# Reshaping a nanobody against a Caballeronia protein

The starting design is a nanobody (VHH) directed at a rhamnogalacturonan lyase domain-containing protein from Caballeronia. All structures and binding effects described here come from computation, not experiment.

Target sequence, possibly a single domain: MPGSVPIRMADPYRHGGHCSLDLVNGQPAPVGRLRVNRQARLEVAGWAFNDVRMPDETNFVLGTSAVQYRAPVARRTSRPDVAEYFKIASLVDSGYDGDFSLSNVPDGTYDVYILMRIKTAVTMCHLRRKLQVTSE

Starting nanobody: QVQLQESGGGLVQAGGSLRLSCAASGSIDDNFILGWYRQAPGKLRELVAAIFYNGSIIYADSVKGRFTISRDNAKNTVYLQMNSLKAEDTAVYYCNAVTLSINGTIDYWGQGTQVTVSS

Predicted complex (target, then binder):
């Protein structure tokens, strides 16, 4: 997460939305705890949406009770399978992928989220994974 | 392999309630979306409700406020609580487990259970 610093949010957010973590570093995302070396890149892919309107901002978030590290996802990707399953045409753009450096993220265990903003409304979608960042 | 088996269907009067169960006979990992679909005679199969591993839920508009999907991971079972049933809810209800992964869709379907709502 290049340039990541602890950020205290002034604006409130709500837990919600719909999200999935499909791949981590090219492999199906493990259940529960994910272990990554902070010197390796973290590649993620999945899908996320909150509403039929795609969000203005989408971020990948690593968080503890004290701090969050956020980075924008690289791009939205095409997911016609998601749109077809839910019968909502706008979800064709629900995919995300990202490629992040963890060099500025301290060793530790983090909750993993997709943060989505539509105008002033901020929704945090919990991916129900723990990311364990280690030096080796 | 996952096999899905529905139970709990039957005949019920309008305004009544039923609880459907779907037992899985294999491991469902947390990439699977669990759901209920239904198909009435002469109509296409439609999504009723879906539940994600993270606990988020989607309902069809026609059942919002009346139906509740839930899961028990220890029993490998998904449930559909159907309240305030209407004649329009008459259908065969199918349990579904699906992964919507970048590498392709994998889905499993039960054989279905009949729900009949009498006036």
């Amino acid at each position: 997460m290049p340039g990541s610093v602890p950020i205290r949010m002034a604006d409130p957010y709500r837990h919600g939305g719909h999200c999935s973590l499909d791949l981590v570093n090219g492999q199906p995302a493990p259940v529960g705890r994910l272990r990554v070396n902070r010197q390796a890149r973290l590649e993620v892919a999945g899908w996320a949406f909150n509403d039929v309107r795609m969000p203005d901002e989408t971020n990948f978030v690593l968080g503890t009770s004290a701090v969050q590290y956020r980075a924008p996802v690289a791009r939205r990707t095409s997911r016609p399978d998601v749109a077809e399953y839910f019968k909502i045409a706008s979800l064709v753009d629900s995919g995300y992928d990202g490629d992040f450096s963890l060099s500025n993220v301290p060793d530790g265990t983090y909750d993993v989220y997709i943060l989505m903003r539509i105008k002033t409304a901020v929704t945090m979608c919990h991916l129900r994974r723990k990311l364990q960042v280690t030096s080796e | 392999q996952v096999q899905l088996q529905e139970s709990g269907g039957g005949l019920v009067q309008a305004g009544g309630s039923l609880r459907l169960s779907c037992a899985a006979s294999g491991s469902i990992d947390d990439n699977f979306i669990l759901g209920w679909y239904r198909q009435a005679p002469g109509k296409l199969r439609e999504l009723v409700a879906a539940i994600f591993y993270n606990g988020s839920i989607i309902y069809a508009d026609s059942v919002k406020g009346r139906f509740t999907i839930s899961r028990d991971n220890a029993k490998n079972t998904v449930y559909l609580q159907m309240n305030s049933l209407k004649a329009e809810d008459t259908a065969v209800y199918y349990c579904n487990a699906v992964t919507l992964s970048i590498n392709g869709t994998i889905d499993y379907w039960g054989q279905g259970t009949q729900v009949t709502v009498s006036s």

Numbering runs sequentially along each chain, and residues belong to the nanobody unless marked as the target's.

The nanobody sits on an aromatic patch formed by target His18, Trp47, Phe49, Tyr85 and Phe86. It covers this surface with Ile33 in CDR1, framework Tyr37, Phe52 and Ile58 in CDR2, and Val98 and Leu100 in CDR3. Elsewhere, Asn31 and Tyr53 meet target Arg129 and Arg128, respectively, while Ile102 rests against target Leu23 and Ala45.

Each variant is built from and compared with the template, the best design so far.

## Asp30Ile

Asp30 in CDR1 only grazes target Val31. With isoleucine, predicted affinity is essentially unchanged, and the template stays. Ile30 lies against target Val31, Arg128 and Arg129, so added packing may offset the loss of a negative charge near the arginines.

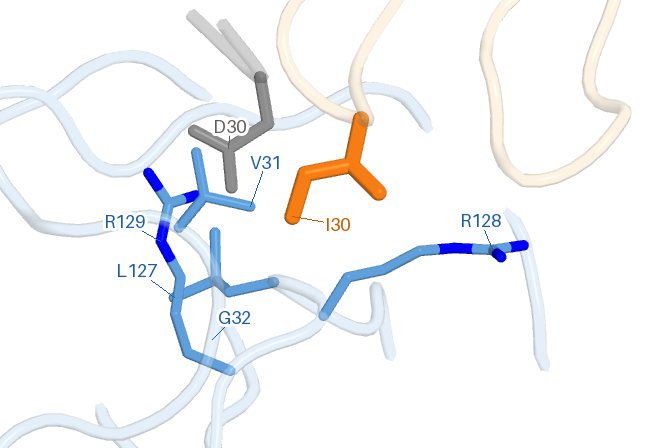
Asp30Ile is shown near target Val31, Arg128 and Arg129, with the old side chain gray, the new one orange and target residues blue. Here and below, any dashes link polar atoms that lie close in one sampled model; the text goes by what most predictions agree on, which may be fewer bonds.

## Phe52Val

Phe52 nestles against target His18, Trp47 and Phe86. Predicted affinity falls with valine, and the variant cannot be placed reliably. Valine is probably too small to span the three rings.

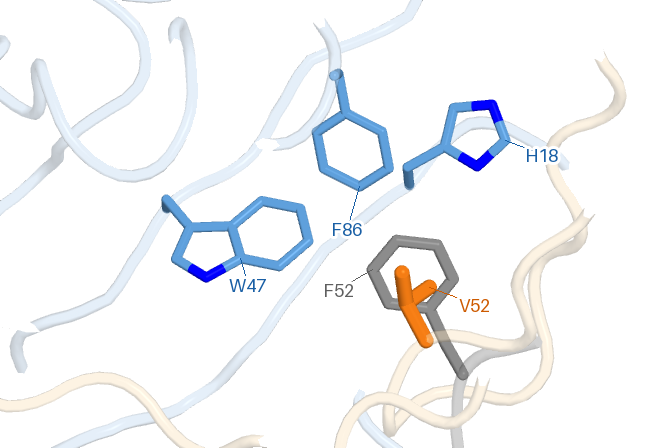
Phe52Val is overlaid on the template's pose beside target His18, Trp47 and Phe86.

## Ser56Gln, Leu100Ala and Ser101Gln

Both serines touch the target lightly. Leu100 contacts target Val82, Tyr85 and Phe86 and makes a backbone hydrogen bond to target Arg79. Predicted affinity is lower, with no dependable binding geometry. Losing leucine's nonpolar bulk is a plausible cause, though it is not tested alone.

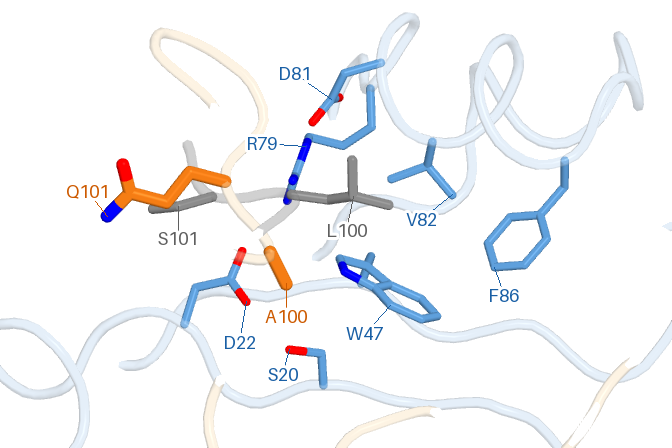
Leu100Ala and Ser101Gln are overlaid on the template's pose near target Asp22, Arg79 and Val82.

## Asp30Glu, Asn31Asp, Ser101Asp and Asp107Leu

Asp30 and Ser101 make marginal contacts, Asn31 hydrogen-bonds to target Arg129, and Asp107 has no lasting partner. Predicted affinity rises, and this variant becomes the template.

Glu30 forms a salt bridge and a backbone hydrogen bond with target Arg128, while Asp31 bridges to both target arginines. Leu47 and Asn96 gain contacts with the aromatic patch, and Leu107 stays free. Charge pairing probably helps, despite Asp101 sitting near the like-charged target Asp22, but individual contributions are unresolved.

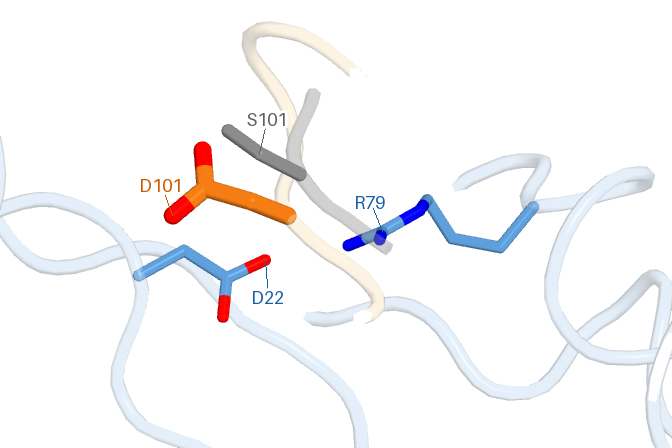
Ser101Asp is shown beside target Asp22 and Arg79.

## Phe52Gly, Val98Ile, Asp101Trp and Thr105Gln

Phe52 and Val98 lie on the aromatic patch, Asp101 meets target Asp22, and Thr105 skims target Asp81. Predicted affinity falls sharply, leaving the pose uncertain. Removing the Phe52 ring is a likely contributor, given the earlier result with valine.

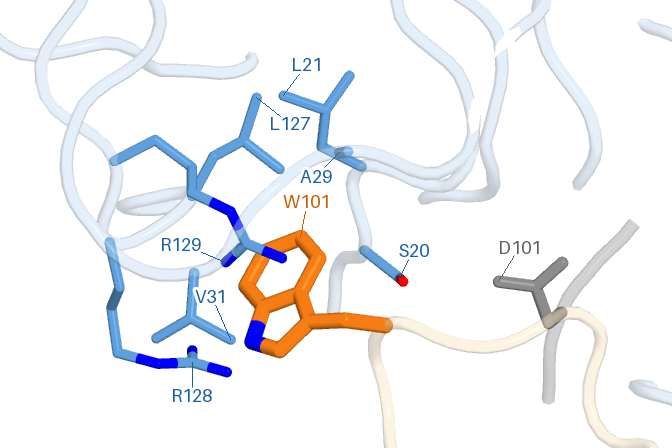
Asp101Trp is overlaid on the template's pose near target Ser20, Leu21 and Arg129.

## Glu30Asp, Ser56Ile, Ile58Lys and Val98Pro

Glu30 pairs with target Arg128, Ser56 brushes target Gly17 and His18, and Ile58 and Val98 cover aromatic rings. A large decrease in predicted affinity follows, without a reliable pose. Lysine may bury a charge and proline may distort the backbone, but their effects cannot be separated.

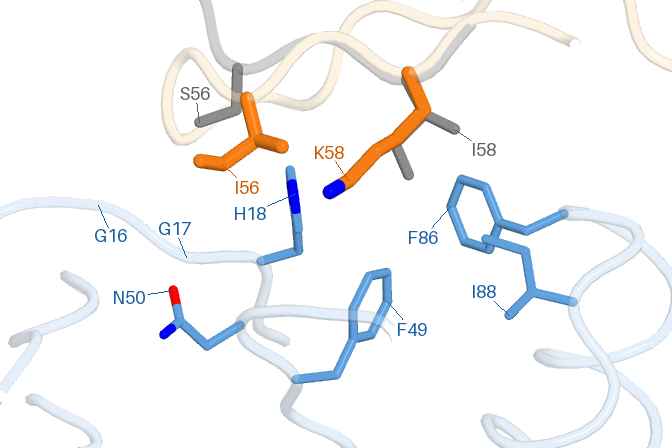
Ile58Lys and Ser56Ile are overlaid on the template's pose near target His18, Phe49 and Phe86.

## Phe52Trp

This change enlarges the ring that meets target His18, Trp47 and Phe86. Predicted affinity is much lower, and no clear pose emerges. Since valine also loses ground, the site seems to need phenylalanine's particular size and shape.

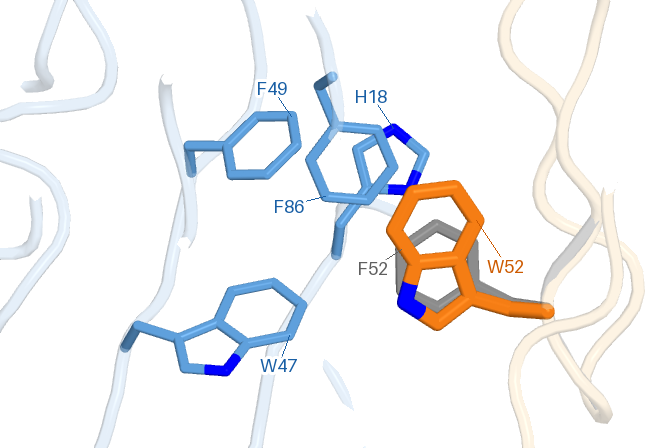
Phe52Trp is overlaid on the template's pose among target His18, Trp47, Phe49 and Phe86.

## Ile57Thr, Asp101Ser and Gly104Arg

Ile57 grazes target His18, Asp101 abuts target Asp22, and Gly104 has no persistent contact. Together the changes are expected to enhance affinity, and all enter the template. Thr57 and Ser101 touch the target only lightly, and Arg104 has no steady partner in this model. Relief of repulsion between the aspartates may explain the gain.

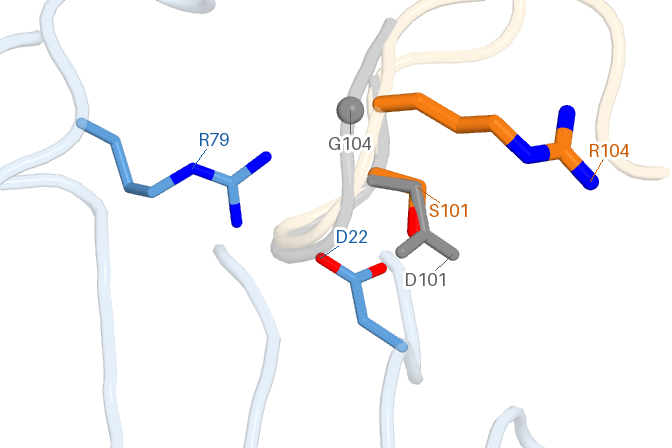
Asp101Ser and Gly104Arg are shown with target Asp22 and Arg79.

## Ile33Val, Ser56Thr, Ile58Leu and Ser101Glu

Ile33 and Ile58 rest on the aromatic patch, Ser56 now hydrogen-bonds to target Gly17 and His18, and Ser101 lies near target Asp22 and Asp81. Predicted affinity decreases greatly, and placement is uncertain. The three conservative changes may disturb a close fit, while glutamate could renew charge repulsion.

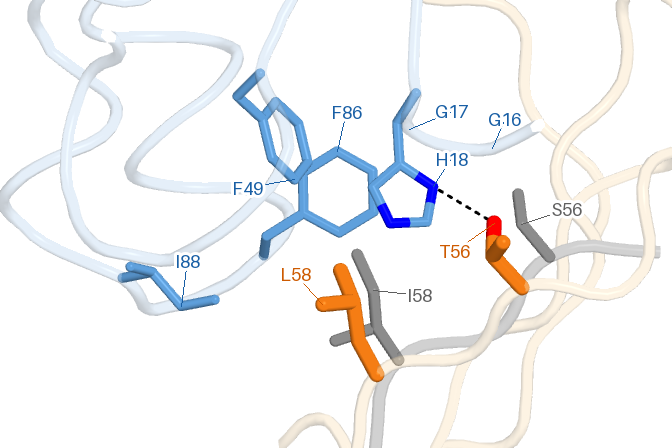
Ile58Leu and Ser56Thr are shown near target Gly17, His18 and Phe49.

## Glu30Asp, Phe52Arg, Thr57Ile and Val98Ile

Glu30 contacts target Arg128, Thr57 skims target His18, and Phe52 and Val98 meet the aromatic patch. This combination is expected to reduce affinity substantially and yields no trustworthy pose. A charge in place of the Phe52 ring is one likely cause.

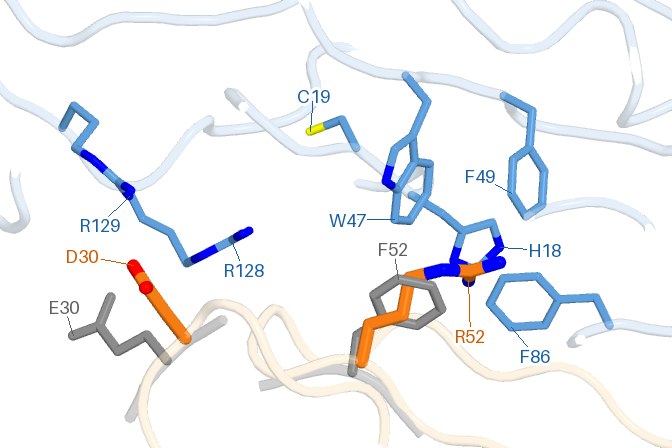
Phe52Arg and Glu30Asp are overlaid on the template's pose with target Trp47, Phe86 and Arg128.

## Thr99His

Thr99 in CDR3 makes no sustained contact with the target. Predicted affinity increases, so His99 joins the template. Histidine has no steady partner either, and direct contacts do not explain the gain.

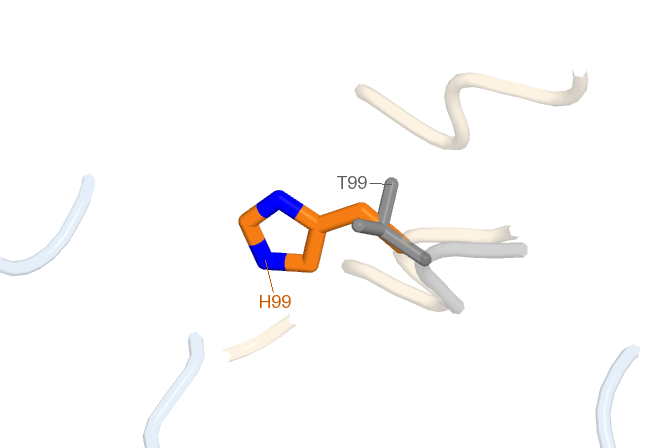
Thr99His is shown with no target residue close enough to draw.

## Glu30Tyr

Glu30 makes a backbone hydrogen bond to target Arg128. With tyrosine, predicted affinity is lower. Tyr30 leans on target Val31 instead, and Asp31 loses its salt bridge to target Arg128. Tyr53 gains contact with that arginine, apparently too little to replace the polar interactions.

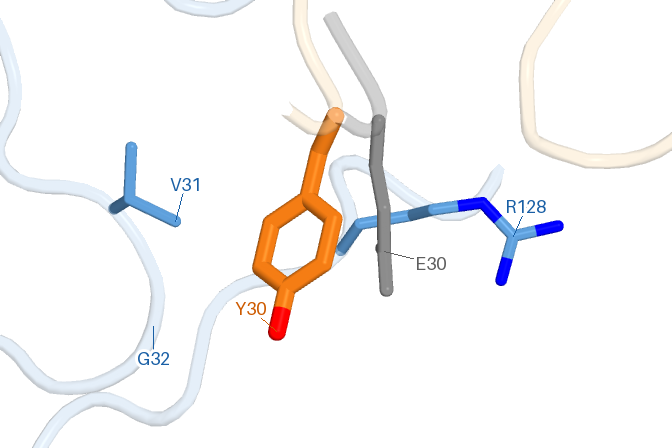
Glu30Tyr is shown beside target Val31, Gly32 and Arg128.

## Val98Phe

Val98 sits against target Tyr85. Predicted affinity falls steeply with phenylalanine, and the model finds no convincing pose. There is probably too little room for a second ring here.

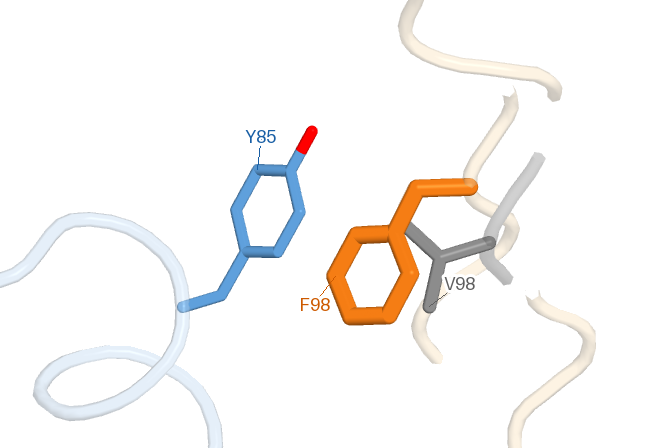
Val98Phe is shown next to target Tyr85.

## Arg104Leu

In the current template, Arg104 lies against target Pro28. Leucine gives much lower predicted affinity. It makes no lasting contact, and Leu100 loses its contact with target Phe86, suggesting that arginine helps position CDR3.

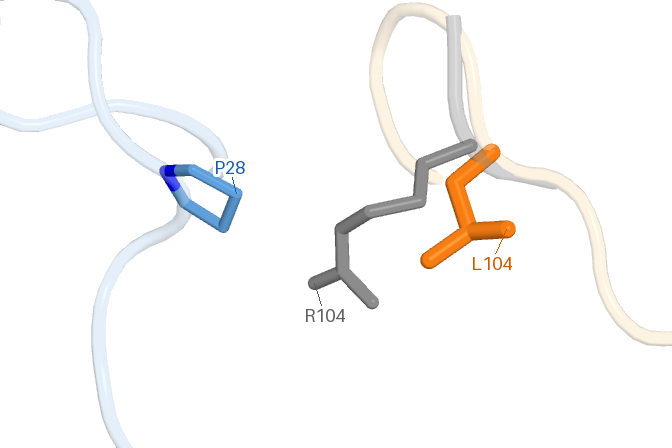
Arg104Leu is shown near target Pro28.

## Asn96Thr, Leu100Thr and Ser101Thr

Asn96 hydrogen-bonds to target Tyr85, Leu100 contacts target Trp47, Tyr85 and Phe86, and Ser101 touches target Asp22. Predicted affinity decreases markedly.

Thr96 keeps the hydrogen bond and Thr101 the contact, but Thr100 trades aromatic packing for a hydrogen bond to target Ser20. Ile102 also loses its hold on target Asp22 and Ala45. Although Leu107 now reaches target Tyr85, CDR3 seems less well seated.

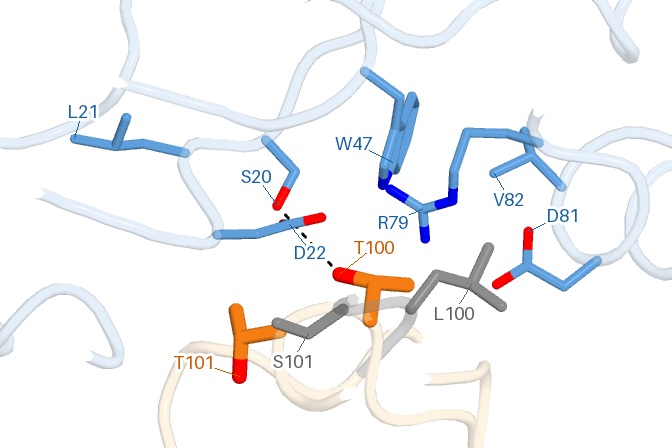
Leu100Thr and Ser101Thr are shown near target Ser20, Asp22 and Trp47.

## Asp31Asn, Leu34Ile, Phe52Trp and Leu100Val

Asp31 pairs with both target arginines, Leu34 grazes target Tyr85, and Phe52 and Leu100 cover the aromatic patch. Predicted affinity is far lower, with the pose unresolved. Phe52Trp is damaging even alone, and neutralizing Asp31 may add to the cost.

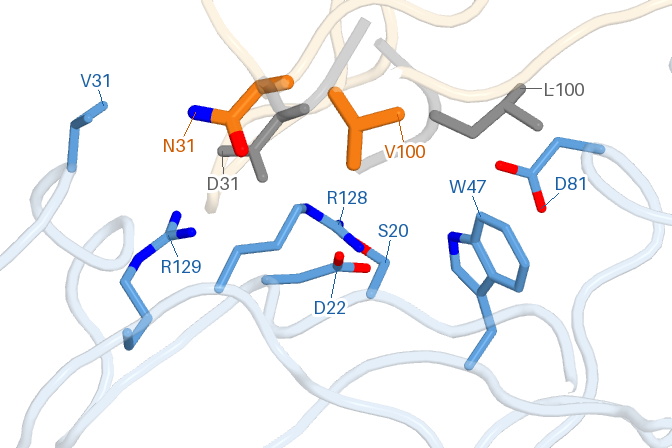
Leu100Val and Asp31Asn are overlaid on the template's pose with target Trp47, Arg128 and Arg129.

## Gly55Arg, Ile58Val, Val98Ile and Ile106Thr

Gly55 and Ile106 lack stable contacts, Ile58 meets target His18, Phe49 and Phe86, and Val98 touches target Tyr85. Predicted affinity is higher, making this the template.

Val58 retains target Phe49 and Phe86, Ile98 retains target Tyr85, and Arg55 and Thr106 remain free. Ser56 gains a hydrogen bond to the backbone of target Gly17, and Leu100 reaches target Asp81. Subtle repacking may be responsible, though no single change can be credited. Val98Ile also appears in two rejected variants, showing how accompanying changes can hide an acceptable one.

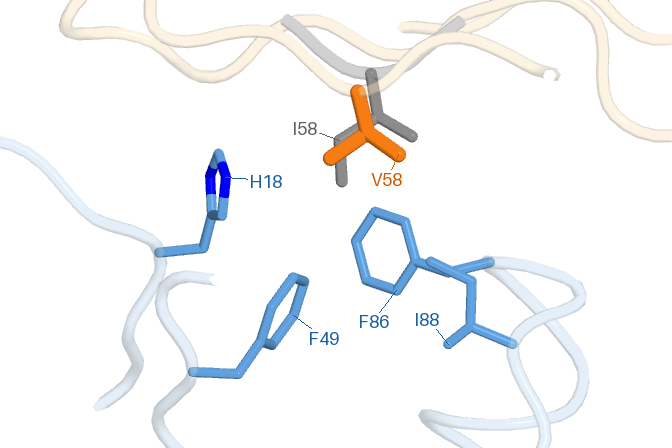
Ile58Val is shown among target His18, Phe49, Phe86 and Ile88.

## The resulting design

This last template is the best overall, with far higher predicted affinity than the start. It carries Asp30Glu, Asn31Asp, Gly55Arg, Ile57Thr, Ile58Val, Val98Ile, Thr99His, Gly104Arg, Ile106Thr and Asp107Leu.

Final sequence: QVQLQESGGGLVQAGGSLRLSCAASGSIDEDFILGWYRQAPGKLRELVAAIFYNRSTVYADSVKGRFTISRDNAKNTVYLQMNSLKAEDTAVYYCNAIHLSINRTTLYWGQGTQVTVSS

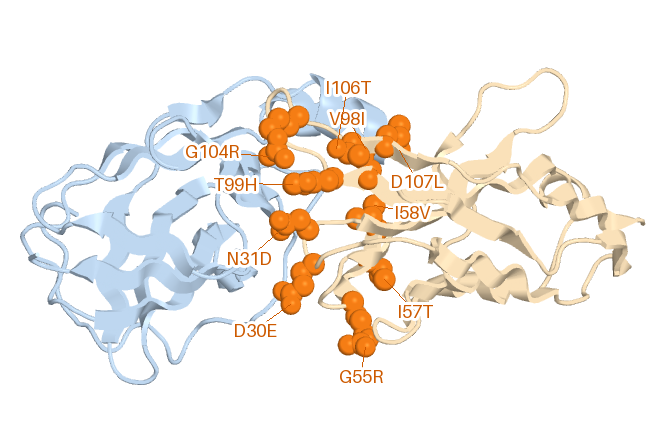
The final complex shows the target in pale blue and the nanobody in pale orange, with side chains that differ from the start as orange spheres.

## What this target wants from a binder

The predictions favor closely fitted nonpolar side chains over the target's aromatic patch: phenylalanine at position 52, valine or isoleucine at 58 and 98, and probably leucine at 100. Ile33 and Ile102 extend the packing, while Tyr37, Ser56 and Asn96 supply hydrogen bonds.

Around this core, they favor Glu30 and Asp31 facing target Arg128 and Arg129, and a small, neutral serine at 101 beside target Asp22, although most of that evidence comes from combined changes. Single changes support Arg104 against target Pro28 and, for unclear reasons, His99.

They argue against shrinking or enlarging Phe52, placing an aromatic ring at 30 or 98, and replacing Arg104 with leucine. More tentatively, they disfavor shortening Leu100 or putting an acid at 101.